Student: What stands out at this site is a phenylalanine on a target loop, with binder side chains gathered around its ring. The target is a HEPN domain-containing protein from Lachnospiraceae, possibly just one domain of it, and the binder is an 88-residue minibinder.

Target: MGLSFIIKKGMEENTMQQNSFLGRGINDYLYAKDSMKDQTQKEYNWPAVIFAQAAEKLLKAVIEVEFVEDSQCIGLMRTHNLRTIVAKILEKFPDAKLNAKDCKWLGDFYFDARYPGDDFIVVTLEDGLEAMRIVENILKEVEKILTSKEARSLFEQIRG

Starting binder: SIMEKIEEVINFILEKLEKNGAISFSDFSKSMEYLAEEGDKEDFELFIELFKEEGKKRPKLTEYQVDSIANSVRDYLDYLEEEEEEAQ

Backbone model:
């Protein structure tokens, strides 16, 4: 019964803005970035998966906003194939600096981490830092594309 | 040749397992891309067979380690097939 009304009120307002693919993608990025602060861990499998999830949501944010009437929109929103999503975005935004090979590599973390039994493939600190760099590039490019008042408000959370 | 690539990658992965008990995601991913440059599904199936066979010859490695990596290679092959279908 002791849930603070003030704390919950602030969280609820932020959660409503954060429920979009863009908001969730930014939140995942911030989570994974925070978990990279301890650079003494033996492995970084979990942060890398979260970075891949962030990338997927950030790219899908572009699809749901800029491709809502495209016949492939539903299929693109269902796929985990980041390379396919990037290819579609580049049809409309050819100047975006999205790297399909980087996104494929990042998407591979979905694959390796989703299957129990990957006991002997280790995500190193270097791998985790590269995943972070790729997501930060995606954030930069998505910010150039998604310029609404709501999108800008969400991106300010990274700066703050 | 693809057979040379297969032998090269098998030895590379087994040596990483012997030395470190594991292989990094980057090293595994690069190995799979290297095979995929020339290899088809049948070449990956052959890789899996030969990898298990060669792994059994390494006294430092357990069957579990070898089988686990072999399963990861099969999962990569399945992932490649999904990627081809989605590119359609």

Tutor: That is target Phe120. Every structure and change in binding here is predicted, not measured. Each trial is compared with the working design, the best so far, which changes only when a mutation is kept.

Student: Binder Glu83, in helix 4, rests against target Asn81. Does E83D reduce the predicted affinity?

Tutor: No, it seems steady. The shorter aspartate hydrogen-bonds to Asn81, apparently an even trade for the old contact.

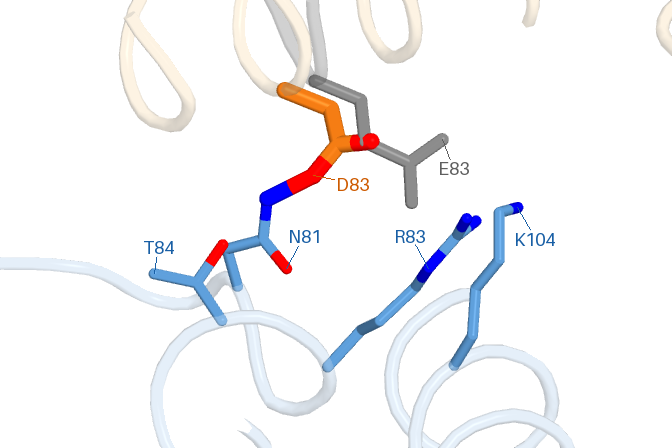
E83D near target Asn81, Arg83, Thr84 and Lys104, with the old side chain gray, the new one orange and target residues blue. Only one of the repeated predictions is pictured each time, with dashes for its possible hydrogen bonds; some don't hold up in repeat predictions, and the text doesn't count them.

Student: Is modelled binding lower or higher if that glutamate by Asn81 changes charge, with E83R?

Tutor: Neither; essentially the same. Arginine still meets Asn81 and forms a salt bridge with target Asp108, but it also approaches the positive Lys104. Attraction and repulsion may cancel.

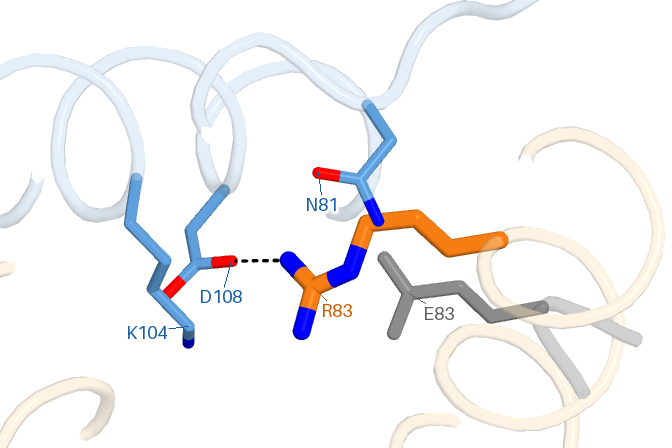
E83R with target Asn81, Lys104 and Asp108, the old binder laid onto the new pose.

Student: Binder Tyr64, in helix 4, lies against target Phe120. Does Y64I give better predicted affinity than the working design has?

Tutor: No, about equal. Isoleucine keeps that contact, so a ring seems unnecessary here.

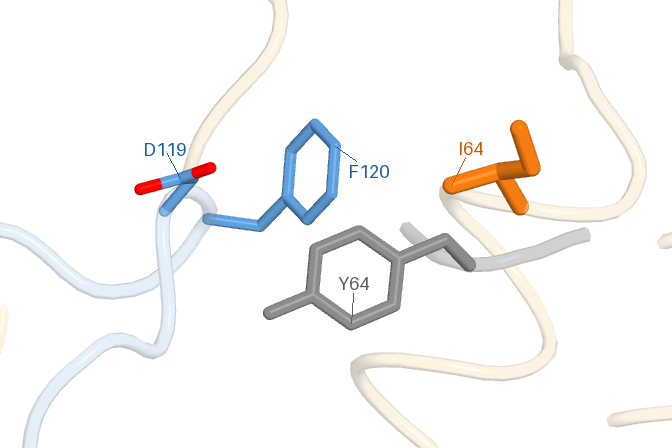
Y64I beside target Asp119 and Phe120.

Student: Binder Phe25, in helix 2, sits among target Trp105, Asp108, Phe109, Asp112, Ile121 and Val123, with its backbone bonded to Val122. Does F25M reduce the computed affinity?

Tutor: No, it seems to increase, and F25M enters the working design. Methionine gives up Trp105, keeps the rest and reaches target Phe111. Binder Ser26 now meets Trp105, and binder Phe28 meets Phe111. A flexible nonpolar chain probably fits this pocket better than a rigid ring, letting its neighbours settle.

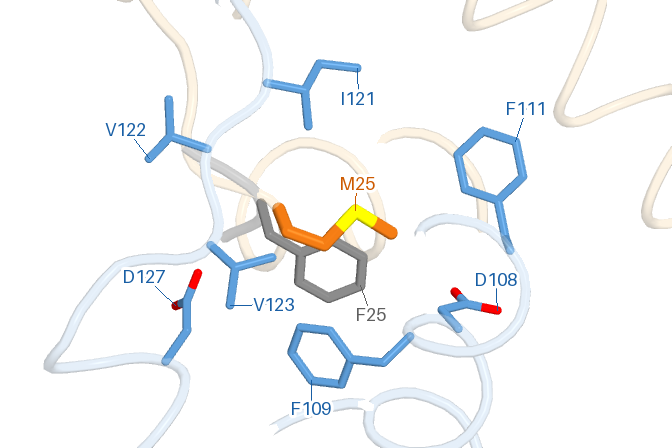
F25M among target Asp108, Phe109, Phe111, Ile121, Val122, Val123 and Asp127.

Student: Binder Gln65, in helix 4, also touches target Phe120. Is predicted binding lower or higher after Q65M?

Tutor: Essentially the same. Methionine lies against the ring too, suggesting that this contact is indifferent to a polar tip.

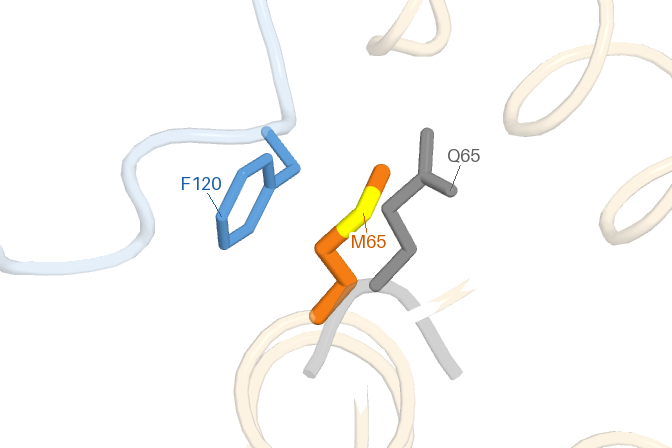
Q65M beside target Phe120.

Student: Binder Leu17, in helix 1, only grazes target Phe120. Does L17P improve on the working design's predicted affinity?

Tutor: No, it is far poorer. Proline makes no lasting target contact, and binder Ile69 loses target Ile121. Proline lacks the backbone hydrogen a helix needs, so it probably distorts the fold supporting the interface.

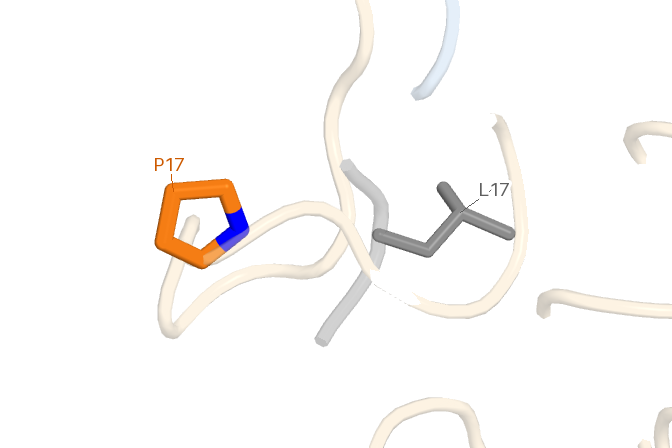
L17P, the old binder laid onto the new pose, with no target residue close enough to draw.

Student: Binder Glu33, in helix 2, has a salt bridge to target Arg83 in the working design. Does E33K reduce the modelled affinity?

Tutor: Yes, it seems to decrease. The bridge goes, and lysine merely brushes target Trp105 and Asp108. Binder Ser26 and Phe28 also lose Trp105 and Phe111, respectively. A positive charge is probably unwelcome near target Arg83 and Lys104.

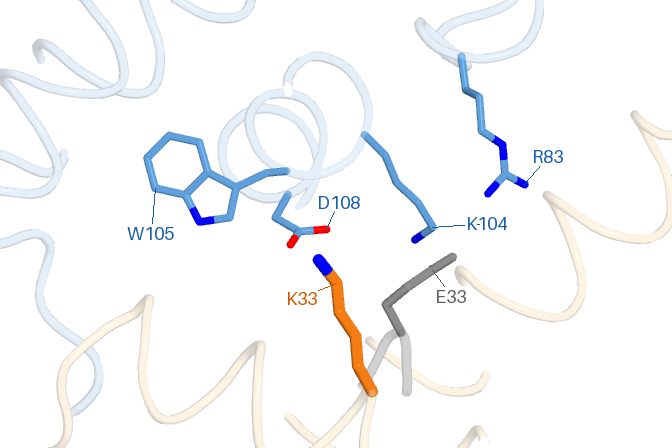
E33K near target Arg83, Lys104, Trp105 and Asp108.

Student: Binder Glu83 now makes only faint contact with target Asn81. Is predicted binding lower or higher after E83L?

Tutor: Higher, so E83L is kept. Leucine nestles against target His80 and Asn81, and binder Glu86 settles against Thr79. Since aspartate and arginine brought no gain, an uncharged side chain may suit this spot, having less water to shed.

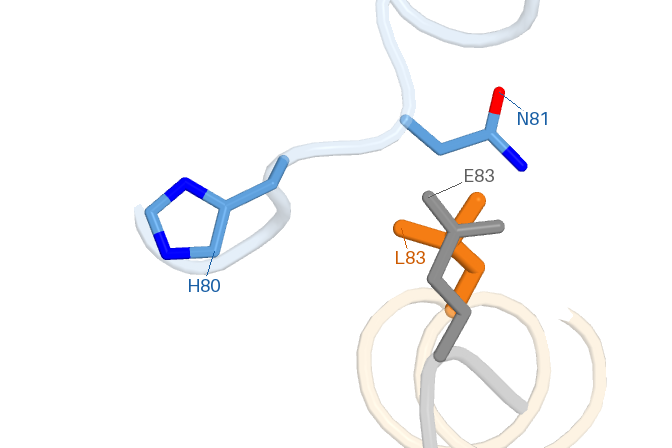
E83L beside target His80 and Asn81.

Student: Binder Phe28, in helix 2, touches target Phe111 and Ile121. Does F28Y give better computed affinity than the working design has?

Tutor: No, far poorer. Tyrosine keeps Ile121, but both it and binder Met25 lose Phe111, and binder Ser29 loses Asp108. The added hydroxyl probably finds neither room nor a partner in this nonpolar cluster.

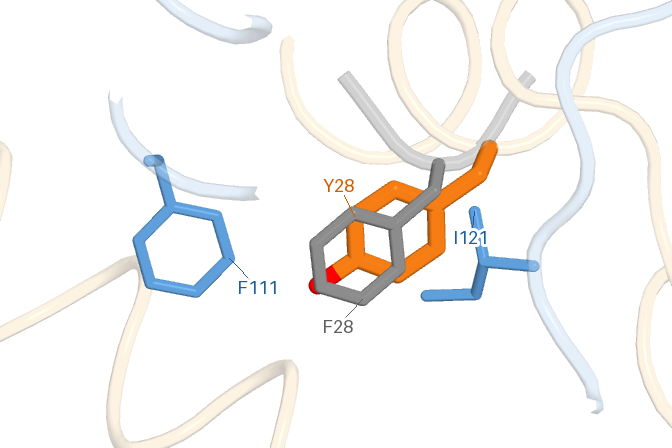
F28Y beside target Phe111 and Ile121.

Student: Binder Ser24, in the loop before helix 2, lightly contacts target Ile121, Val122, Thr124 and Asp127. Does S24R reduce the predicted affinity?

Tutor: Yes, it seems to fall. Arginine leans on Thr124 and forms a salt bridge with Asp127, but binder Met25 loses its backbone bond to Asp127 and its contact with Asp112. The bulk may displace the start of the helix.

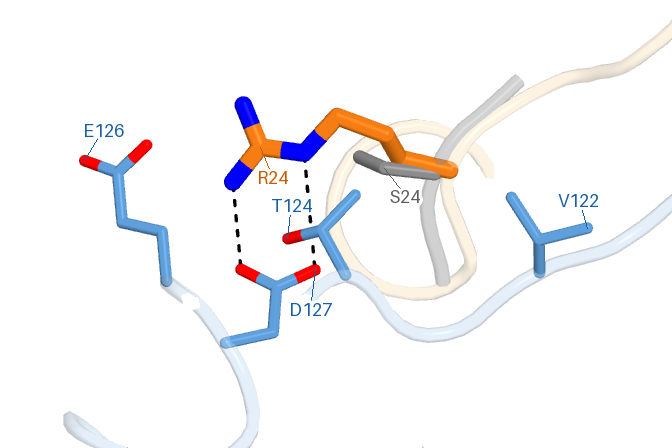
S24R near target Val122, Thr124, Glu126 and Asp127.

Student: Binder Tyr79, in helix 4, hydrogen-bonds to the backbone of target Gly107 and rests on Tyr110 and Phe111. Is modelled binding lower or higher after Y79F?

Tutor: Neither, really. Phenylalanine cannot make that bond, but holds both aromatic contacts and adds target Arg114. The hydroxyl seems dispensable.

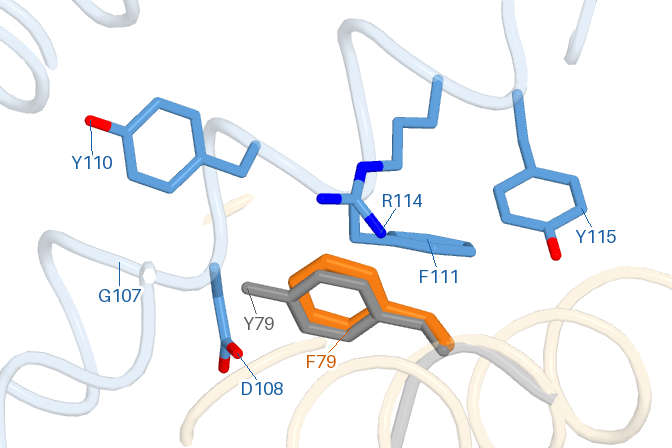
Y79F among target Gly107, Asp108, Tyr110, Phe111, Arg114 and Tyr115.

Student: Back at binder Ser24, with its light contacts around target Thr124 and Asp127, does S24N better the working design's predicted affinity?

Tutor: No, it is poorer, although asparagine hydrogen-bonds to Asp127. The contacts don't explain the loss. Since both larger residues fare worse, space may be tight.

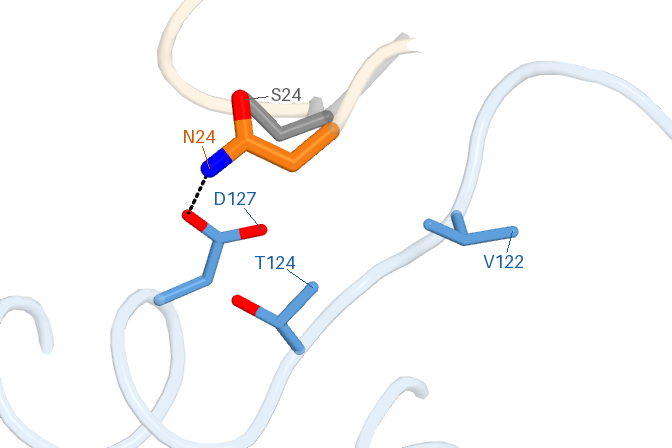
S24N near target Val122, Thr124 and Asp127.

Student: Binder Ser26, early in helix 2, touches and hydrogen-bonds to target Trp105, while its backbone bonds to Asp127. Does S26G reduce the computed affinity?

Tutor: No, it seems to rise greatly, and S26G joins the working design. Glycine bonds to both Trp105 and Asp127 through its backbone. Removing the side chain probably lets the helix sit more snugly against the target.

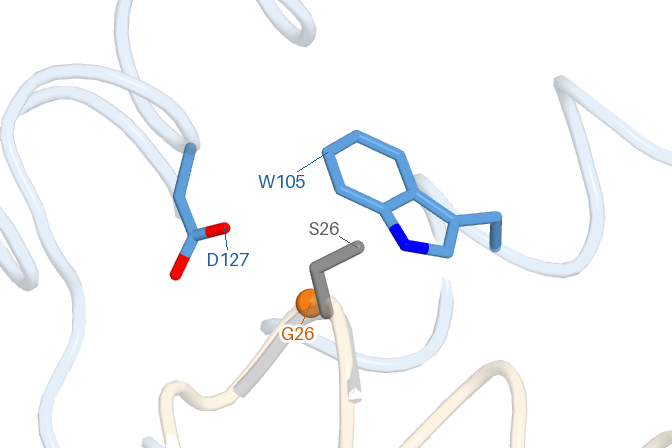
S26G beside target Trp105 and Asp127.

Student: Binder Asp75, in helix 4, lies against target Phe111 and Tyr115. Is predicted binding lower or higher after D75M?

Tutor: About the same. Methionine touches the same rings. Perhaps the position is exposed enough that a nonpolar chain gains little.

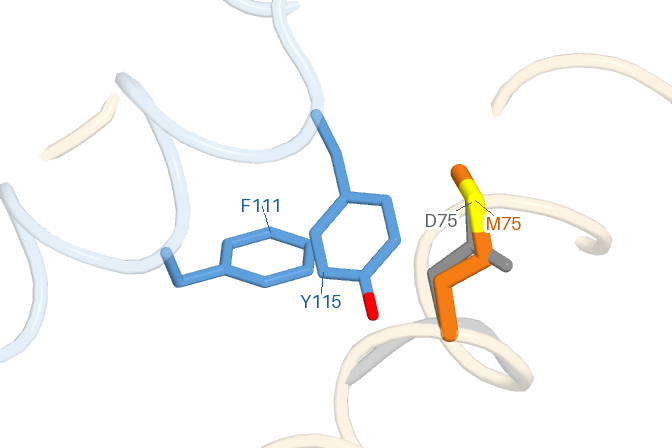
D75M beside target Phe111 and Tyr115.

Student: Binder Tyr64 still rests on target Phe120. Does Y64F give better modelled affinity than the working design has?

Tutor: No, about equal. Phenylalanine keeps the contact, as isoleucine does, so a sizeable nonpolar surface seems sufficient.

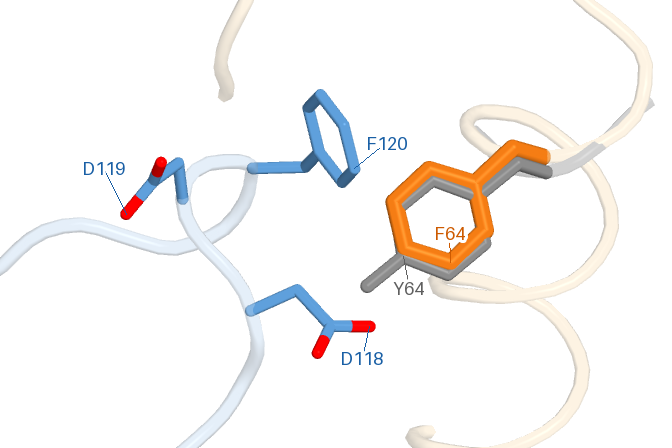
Y64F near target Asp118, Asp119 and Phe120.

Student: Does F28N, replacing the binder ring that contacts target Phe111 and Ile121, reduce the predicted affinity?

Tutor: Yes, severely. The variant cannot be placed reliably on the target, so there are no new contacts to read. Asparagine is small and polar; together with tyrosine, it suggests a need for a closely fitting, wholly nonpolar side chain.

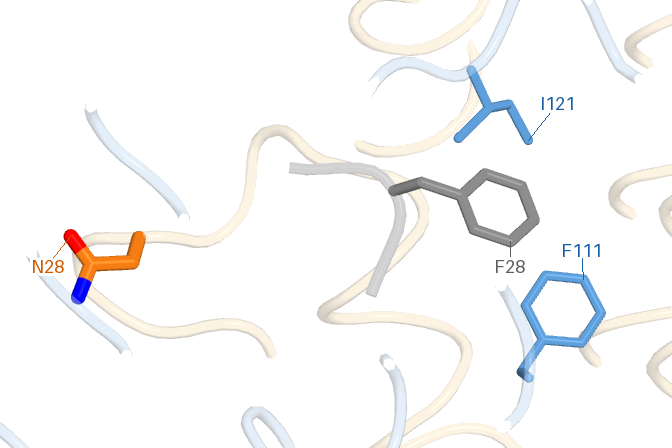
F28N with target Phe111 and Ile121, the variant laid onto the earlier design's pose.

Student: Binder Leu83 sits against target His80 and Asn81. Is computed binding lower or higher after L83Q?

Tutor: Essentially unchanged. Glutamine only skims those residues, and binder Glu86 loses its contacts with Thr79 and His80. Leucine stays, but its earlier gain may owe more to removing charge than to close packing.

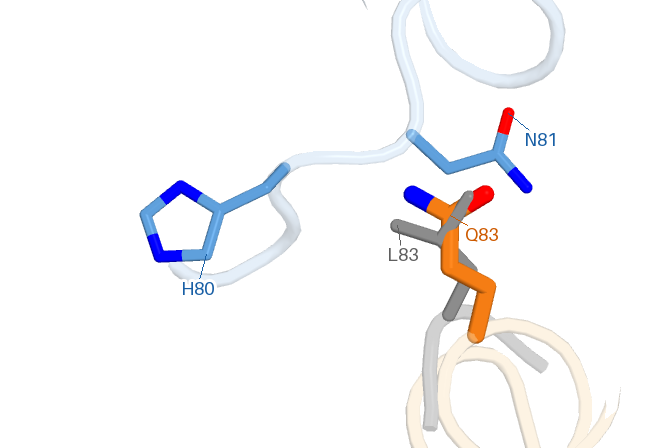
L83Q beside target His80 and Asn81.

Student: Binder Ala87, at the end of helix 4, just reaches target Thr79. Does A87T improve on the working design's predicted affinity?

Tutor: No, it is about equal. Threonine meets target Asn81 and Thr84, but contacts at this edge seem to add little.

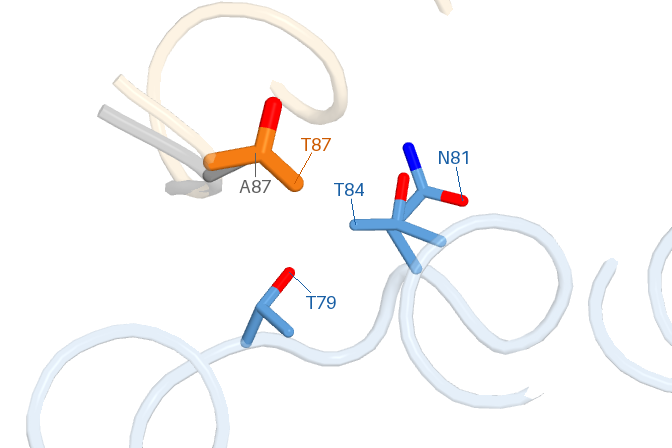
A87T near target Thr79, Asn81 and Thr84.

Student: Which design comes out best overall?

Tutor: The one carrying F25M/S26G/E83L. It is predicted to bind far better than the start, with a confidently modelled interface.

Final binder: SIMEKIEEVINFILEKLEKNGAISMGDFSKSMEYLAEEGDKEDFELFIELFKEEGKKRPKLTEYQVDSIANSVRDYLDYLEELEEEAQ

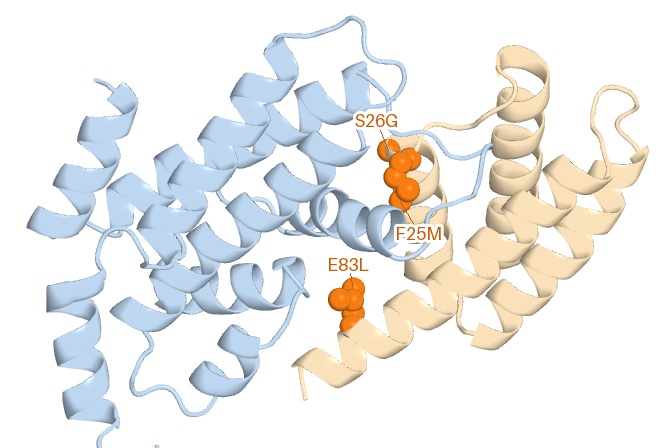
The final complex, with the target pale blue, the binder pale orange and side chains that differ from the start as orange spheres.

Student: So what does this target want from a binder?

Tutor: The predictions favor a close fit around the start of binder helix 2. That means flexible methionine at 25 in the pocket lined by target Phe109, Phe111, Ile121 and Val123, glycine at 26 against Trp105 and Asp127, and phenylalanine at 28 against Phe111 and Ile121. Small serine suits binder position 24, next to the backbone bonds that Ile23 makes with target Phe120 and Val122. Glutamate suits 33, opposite target Arg83.

Binder helix 4 appears more tolerant. Positions 64 and 65 accept different side chains against target Phe120, 75 takes aspartate or methionine, and 79 takes tyrosine or phenylalanine. At binder position 83, an uncharged residue seems preferable.

The predictions argue against proline at binder position 17, larger residues at 24, polar groups at 28 and a positive charge at 33. A new hydrogen bond or salt bridge is not, by itself, a reason to expect tighter binding.